The target is a bacterial CBS domain-containing protein.

Target sequence: MDIVDTLSAILNHKKSRAVWTIPPDHMVFEAIQLMSGKNIGALPVVRDTVLVGIVSERDYTRKVILKGRSSRDTPVGDIMTEDLVTADPSMKVLSALQLMTERSIRHLPVVVDEELTGIVSIGDLVRHVISCQAALIDQLKDYVLGPSPR

Starting binder sequence: HSSPSKKEEILKKLMTAVLVEIANLLIKIPMALGPEPEIMRYLKNLAKQALKKDPKAAEKIKKRIKELEEKFQ

Predicted structure:
Amino acid sequence: MDIVDTLSAILNHKKSRAVWTIPPDHMVFEAIQLMSGKNIGALPVVRDTVLVGIVSERDYTRKVILKGRSSRDTPVGDIMTEDLVTADPSMKVLSALQLMTERSIRHLPVVVDEELTGIVSIGDLVRHVISCQAALIDQLKDYVLGPSPR
Amino acid sequence: HSSPSKKEEILKKLMTAVLVEIANLLIKIPMALGPEPEIMRYLKNLAKQALKKDPKAAEKIKKRIKELEEKFQ
Repeated sequence: MDIVDTLSAILNHKKSRAVWTIPPDHMVFEAIQLMSGKNIGALPVVRDTVLVGIVSERDYTRKVILKGRSSRDTPVGDIMTEDLVTADPSMKVLSALQLMTERSIRHLPVVVDEELTGIVSIGDLVRHVISCQAALIDQLKDYVLGPSPR
Repeated sequence: HSSPSKKEEILKKLMTAVLVEIANLLIKIPMALGPEPEIMRYLKNLAKQALKKDPKAAEKIKKRIKELEEKFQ
């Protein structure tokens, strides 16, 4: 099967086109509030329009809670992931899935000319693949069985 | 027109190929990143669909799901 859609399709389909971000000098508590309120699992960390990291609920659990730190007193920059893998909007969905599994990442920032334009999660990509399955099956039914009579 | 039985056989084969390919793709994710409830639910649904068309593929998917669940309990 050849899913030819790109990350652009994922970003355009998401209900919110807003890309929620947080500065590295803000506290983890604010990051958690924002992630919870927007129902997202990670935030790009941006300083002066530059993507400098990603912070996630997993970072909070592993680097704050299990270390006995306070989310109100821990800056995002202290726990964010700085070894960034990014993509451009033209990357194909299946290529992005392969990249994310190979690099063991759950969130992939999407960048154009160093400007953050969005972020996709493993869940976003999987939901797209499953929706493509349904559409493909409908197309196969039409091709093999023919359209319904009018 | 082609006979309905022949068209149904072709359709089953094509649908099975789609299910198997997607299941093989999706299985790699929890193996690499650990289980996530949404992905595990999709895998279970694909296994149910595959059982009607390719029981061998369905058995493989179910076995991998069980292995993942036991590993991460």

All structures and binding effects described here are computed predictions rather than measurements.

## Trial 1: P4K and I39F

In the starting binder, the first baseline, P4 lies in helix 1 with no lasting target contact, and I39 in helix 2 rests against target V126. The design with P4K and I39F is far less likely to bind, by the model, and is set aside. It cannot be placed reliably on the target. A phenyl ring may be too bulky beside V126, although this pair cannot separate the two mutations.

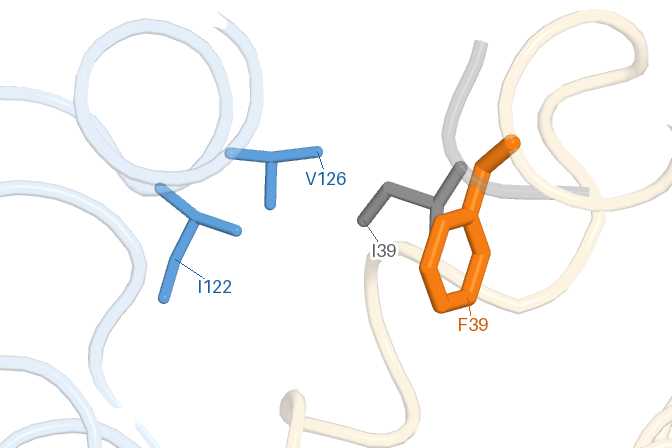
I39F near target I122 and V126, with the old side chain gray, the new one orange and target residues blue. Throughout, dashed lines are the polar contacts of just the one model drawn; the text follows the consensus of the predictions, so the two can differ.

## Trial 2: E21R and Q49A

Binder E21, in helix 1, touches target M1 and hydrogen-bonds to its backbone, while Q49, in helix 2, hydrogen-bonds to target Q133. With E21R and Q49A the design is a poorer predicted binder, so the baseline stands. R21 forms a salt bridge with target D2, but A49 makes no persistent contact. Binder L25 also loses target V129, and binder Y42 loses V126 and R127. The new charge pair apparently cannot repay the lost hydrogen bonds and packing.

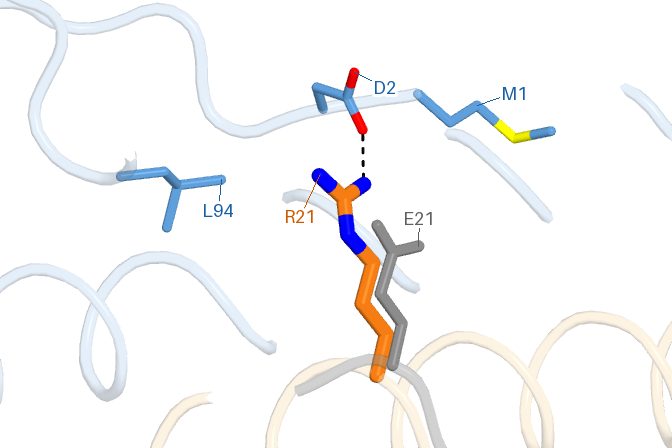
E21R with target M1, D2 and L94.

## Trial 3: I22T and Y42N

Binder I22, in helix 1, meets target M1 and Q133, and Y42, in helix 2, covers target V126, R127 and I130. The calculation strongly favors I22T with Y42N, and this design becomes the baseline.

T22 keeps the same partners, while N42 retains only I130. Binder V18 now reaches target Q133 and binder L26 gains V129 and I130, although the Q49 hydrogen bond disappears. Smaller side chains may let helix 1 settle more snugly, and threonine may suit the polar Q133 better than isoleucine does. This trial alone cannot divide the credit.

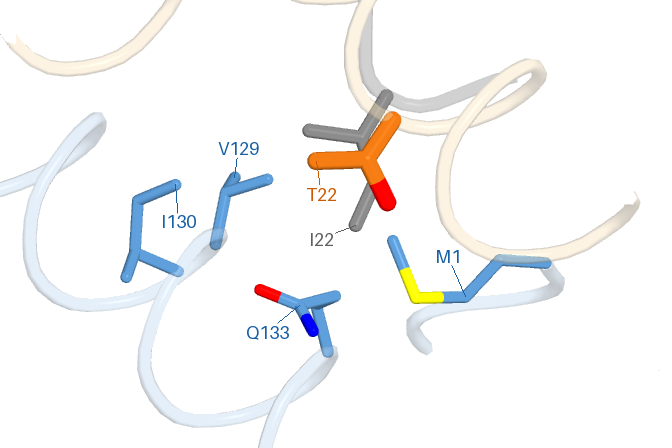
I22T with target M1, V129, I130 and Q133.

## Trial 4: P4K and P30I

Neither P4 nor P30, both in binder helix 1, has a regular partner on the target. Combining P4K with P30I gives a better predicted binder, which is carried forward as the baseline.

The new residues also stay off the target. Binder L19 gains target I137, while binder L25 loses L94 and L26 loses V129 and I130, so contacts do not explain the gain. Proline lacks a backbone amide hydrogen, and replacing it may steady the helix. The presence of P4K here also makes I39F the likelier cause of the outcome in trial 1.

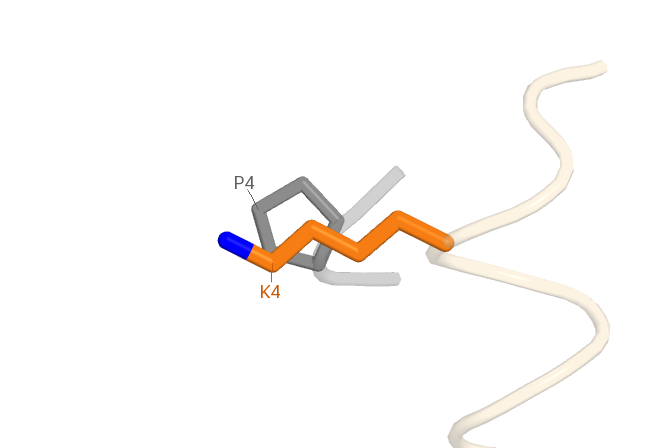
P4K, with no target residue near enough to be drawn.

## Trial 5: K7I and A32N

Toward opposite ends of binder helix 1, K7 touches target V144 and A32 touches target T101. K7I with A32N leaves predicted binding about the same, and the baseline is kept. I7 has no consistent contact, while N32 stays against T101. Binder M15 gains target L140, but binder L11 loses L140, K141 and L145, and binder K53 approaches the like-charged target K141. This end of the interface seems able to rearrange at little cost.

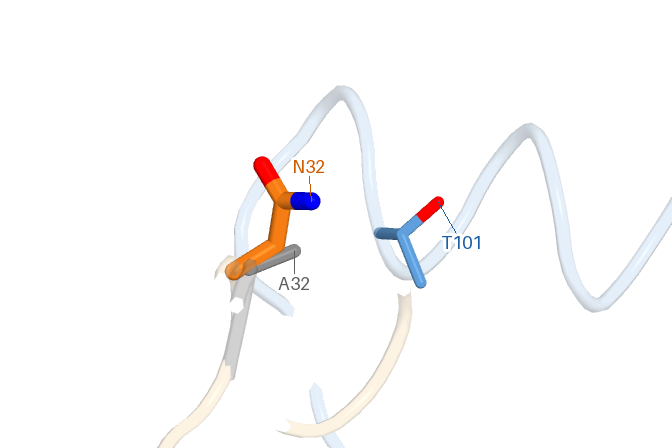
A32N beside target T101.

## Trial 6: L26P and I29Q

In binder helix 1, L26 lies against target V126, and I29 against target T101 and I122. L26P with I29Q is heavily disfavored by the calculation and is dropped. No dependable bound arrangement emerges. Either mutation could be responsible: proline can break the helix that carries most of the interface, and glutamine brings a polar amide to a largely nonpolar patch.

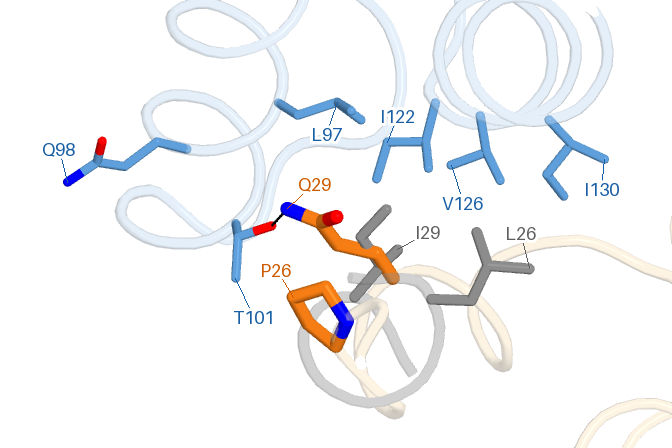
L26P and I29Q with target L97, Q98, T101, I122, V126 and I130.

## Trial 7: E8Q and E36F

Binder E8, in helix 1, only grazes target L145, and E36, in the loop after that helix, forms a salt bridge with target R106. By the model, the design with E8Q and E36F is about as likely to bind as the baseline, which stays. Q8 meets target V144, F36 lies against R106 and I122, and binder L46 loses target I130. Aromatic packing may substitute for the salt bridge, or that bridge may contribute little.

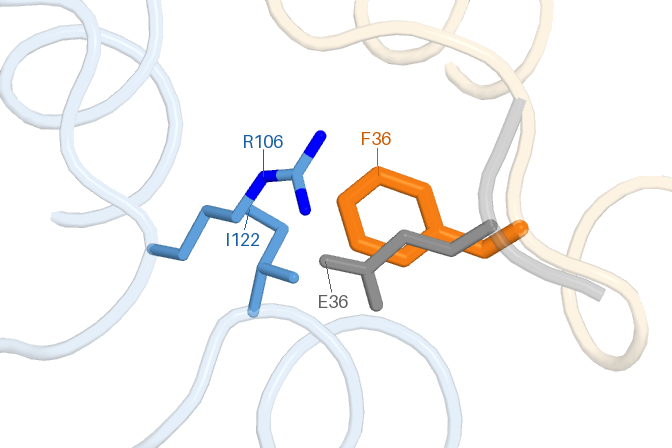
E36F with target R106 and I122.

## Trial 8: I29D and L33F

Binder I29 contacts target T101 and I122. A turn further along helix 1, L33 nestles among target S104, I105, R106 and I122, and its backbone hydrogen-bonds to R106. I29D with L33F makes a much poorer predicted binder and is not kept.

The binder shifts on the target. D29 forms a salt bridge with R106, and F33 touches R58, S104, I105 and R106, but neither reaches I122 and the backbone hydrogen bond is gone. Binder L14, M15 and V18 also lose contacts. The added charge, the larger ring or both probably pull the helix from its seat.

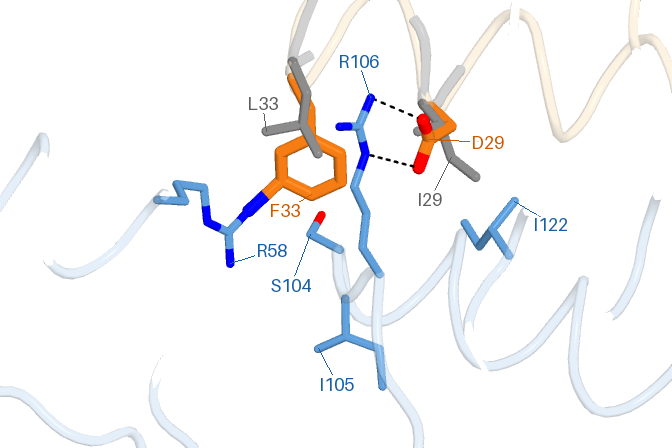
I29D and L33F with target R58, S104, I105, R106 and I122, the old binder superimposed on the new pose.

## Trial 9: L11V and L19M

In binder helix 1, L11 sits among target L140, K141, V144 and L145, and L19 touches target I137. The calculation is essentially indifferent to L11V with L19M, so the baseline remains. V11 contacts L140, Y143 and V144, and M19 keeps I137. Binder K7, E8 and M15 gain contacts nearby, while L46 loses target I130. This stretch of target helix appears to accept nonpolar side chains of different shapes.

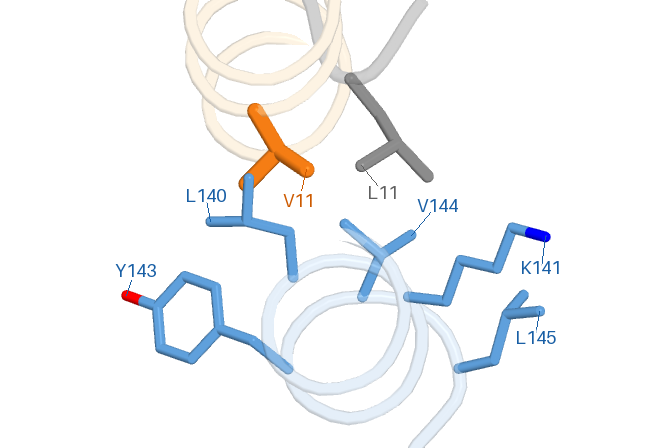
L11V with target L140, K141, Y143, V144 and L145.

## Trial 10: K7Y and L14V

Binder K7 leans on target V144, and L14, two turns along helix 1, on target L140. K7Y with L14V is neither a better nor a poorer predicted binder and is not adopted. Y7 only brushes V144, V14 still reaches L140, and binder L11 loses target K141. As in trial 5, the contact at position 7 seems dispensable, and valine appears to offer enough nonpolar surface at 14.

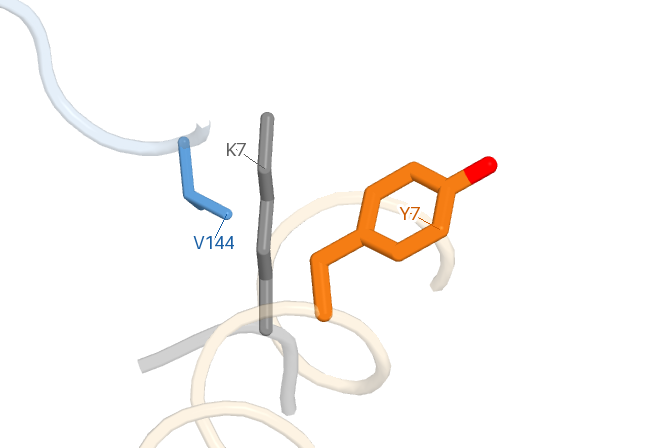
K7Y beside target V144.

## Trial 11: L25M and A32G

Binder L25 and A32, both in helix 1, contact target V129 and T101 respectively. After L25M and A32G, the modelled likelihood of binding is about unchanged, and the baseline holds. M25 skims target M1, L94 and V129, and G32 skims T101 and S104. Binder I29 gains target L97, which may offset the looser packing on either side of it.

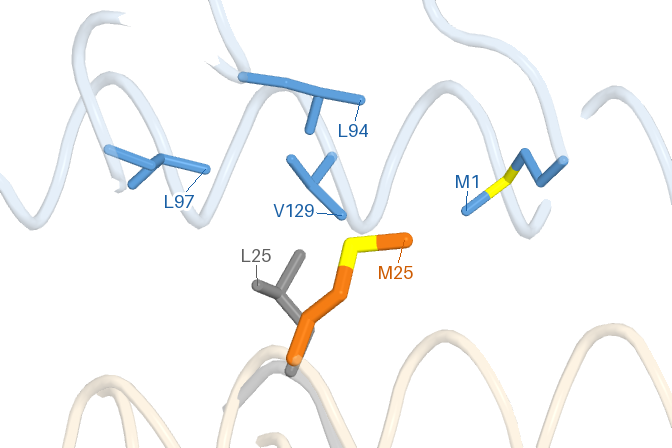
L25M with target M1, L94, L97 and V129.

## Trial 12: A32S and L46F

Binder A32 faces target T101, and L46, in helix 2, touches target I130. The calculation disfavors A32S with L46F, and neither is carried forward. Both new residues keep those partners, binder T22 gains a hydrogen bond to target Q133, and binder L25 reaches target M1. These contacts do not account for the decline. Since position 32 has tolerated asparagine and glycine, the bulk of F46 is the more plausible cause.

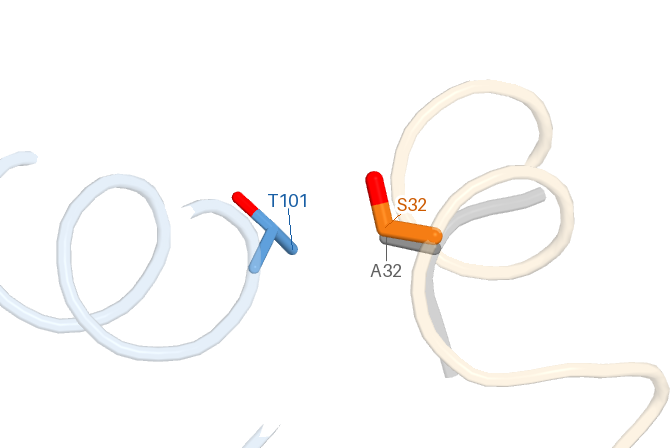
A32S beside target T101.

## Trial 13: E8A and L11I

Binder E8 lightly touches target L145, while L11 contacts target L140, K141, V144 and L145. E8A with L11I is a comparable predicted binder, leaving the baseline in place. A8 grazes V144, and I11 meets L140, Y143 and V144, just as valine does. Binder M15 gains L140, while K7, L14 and L46 lose their contacts. Again, nonpolar character at position 11 seems to matter more than exact shape.

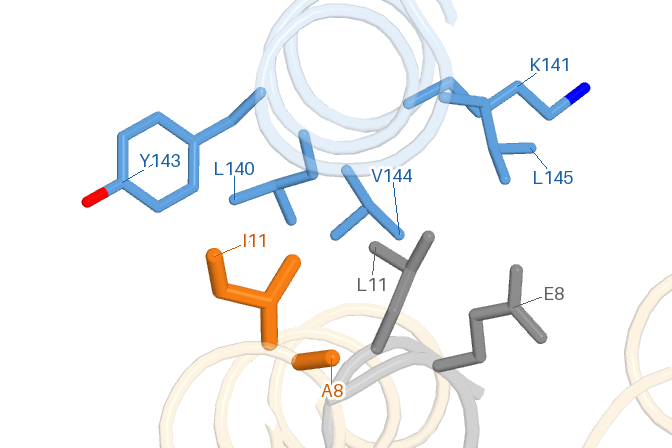
E8A and L11I with target L140, K141, Y143, V144 and L145.

## Trial 14: M15E and E36Q

Binder M15, in helix 1, lies against target I137 and K141, and the loop residue E36 pairs with target R106. M15E with E36Q is neither favored nor disfavored by the calculation, and the baseline continues. E15 keeps I137 but forms no salt bridge with K141, and Q36 has only faint contact with R106 and I122. Together with trial 7, this suggests that the charge at position 36 is optional.

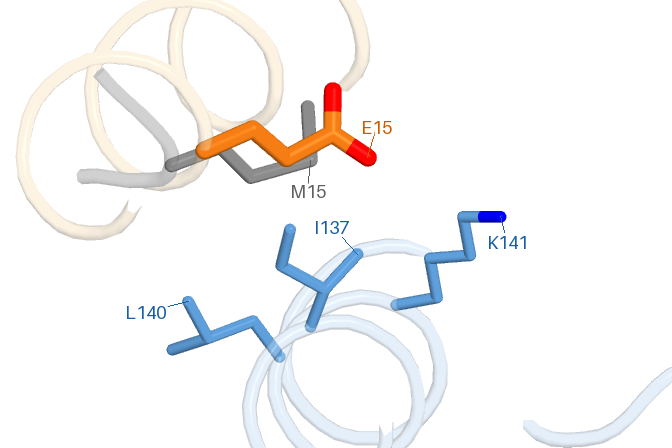
M15E with target I137, L140 and K141.

## Trial 15: N42Y and K62L

Binder N42 touches target I130, whereas K62, in helix 3, has no stable target contact. With N42Y and K62L the design is about equally likely to bind, by the model, and the baseline is retained. Y42 regains V126 and R127 alongside I130, and L62 stays off the target. Restoring tyrosine at no evident cost points to I22T as the main contributor in trial 3, provided K62L is not masking a loss.

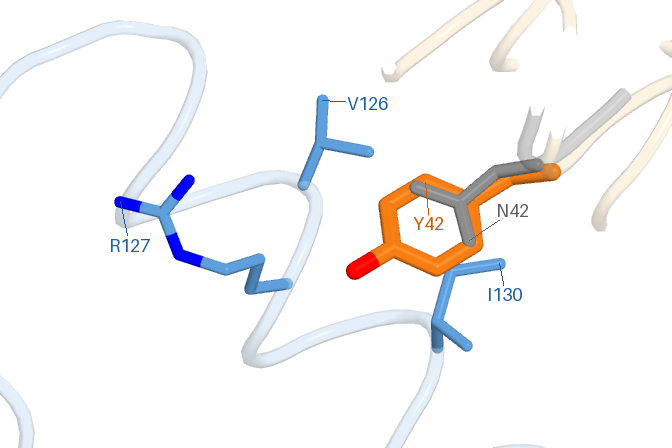
N42Y with target V126, R127 and I130.

## Trial 16: N42S and L46F

Binder N42 and L46, a turn apart in helix 2, both contact target I130. N42S with L46F is less likely to bind, by the model, and is discarded. S42 scarcely reaches I130, while F46 maintains contact. As in trial 12, binder T22 hydrogen-bonds to target Q133 and binder L25 meets target M1. The repeated rearrangement and decline implicate the shared L46F, although it is never tested alone.

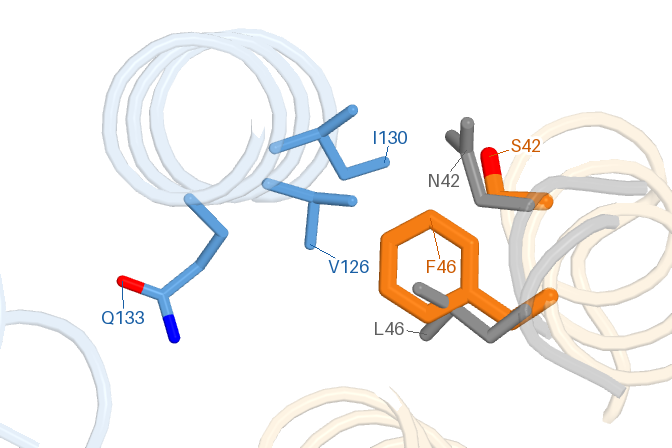
N42S and L46F with target V126, I130 and Q133.

## What the target wants from a binder

The best design is the baseline from trial 4, carrying P4K, I22T, P30I and Y42N. It is a far better predicted binder than the start, and its interface is modelled with confidence.

Final binder sequence: HSSKSKKEEILKKLMTAVLVETANLLIKIIMALGPEPEIMRNLKNLAKQALKKDPKAAEKIKKRIKELEEKFQ

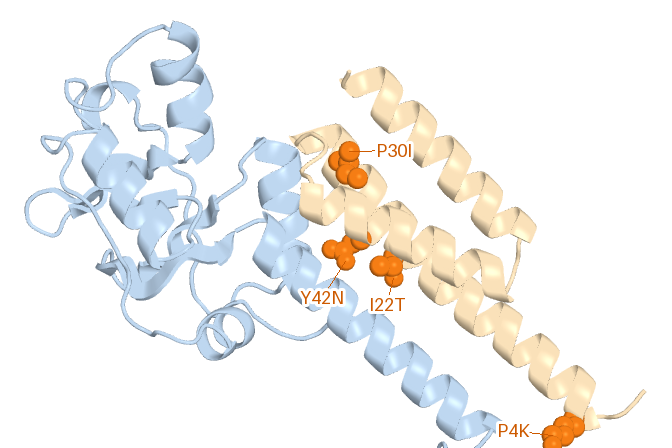
The final complex, with the target pale blue, the binder pale orange and side chains that differ from the start as orange spheres.

The predictions favor a long, unbroken helix 1 laid along the target's nonpolar surface. Binder L26, I29 and L33, supported by I39 from helix 2, appear to anchor it around target T101, R106, I122 and V126, and aliphatic side chains suit these positions. Near target Q133, the calculation favors the design with a small, polar threonine at binder position 22. It also supports keeping binder E21 against target M1 and L46 against target I130.

Toward target I137 through L145, binder positions 11, 14 and 19 accept the alternative nonpolar residues tried. Positions 7, 8, 15, 32, 36 and 42 tolerate broader changes with no clear predicted gain.

The disfavored designs, all involving paired mutations, caution against proline at 26, a polar or charged residue at 29, and phenylalanine at 33, 39 or 46. They also argue against trading existing hydrogen bonds and nonpolar packing for a new salt bridge.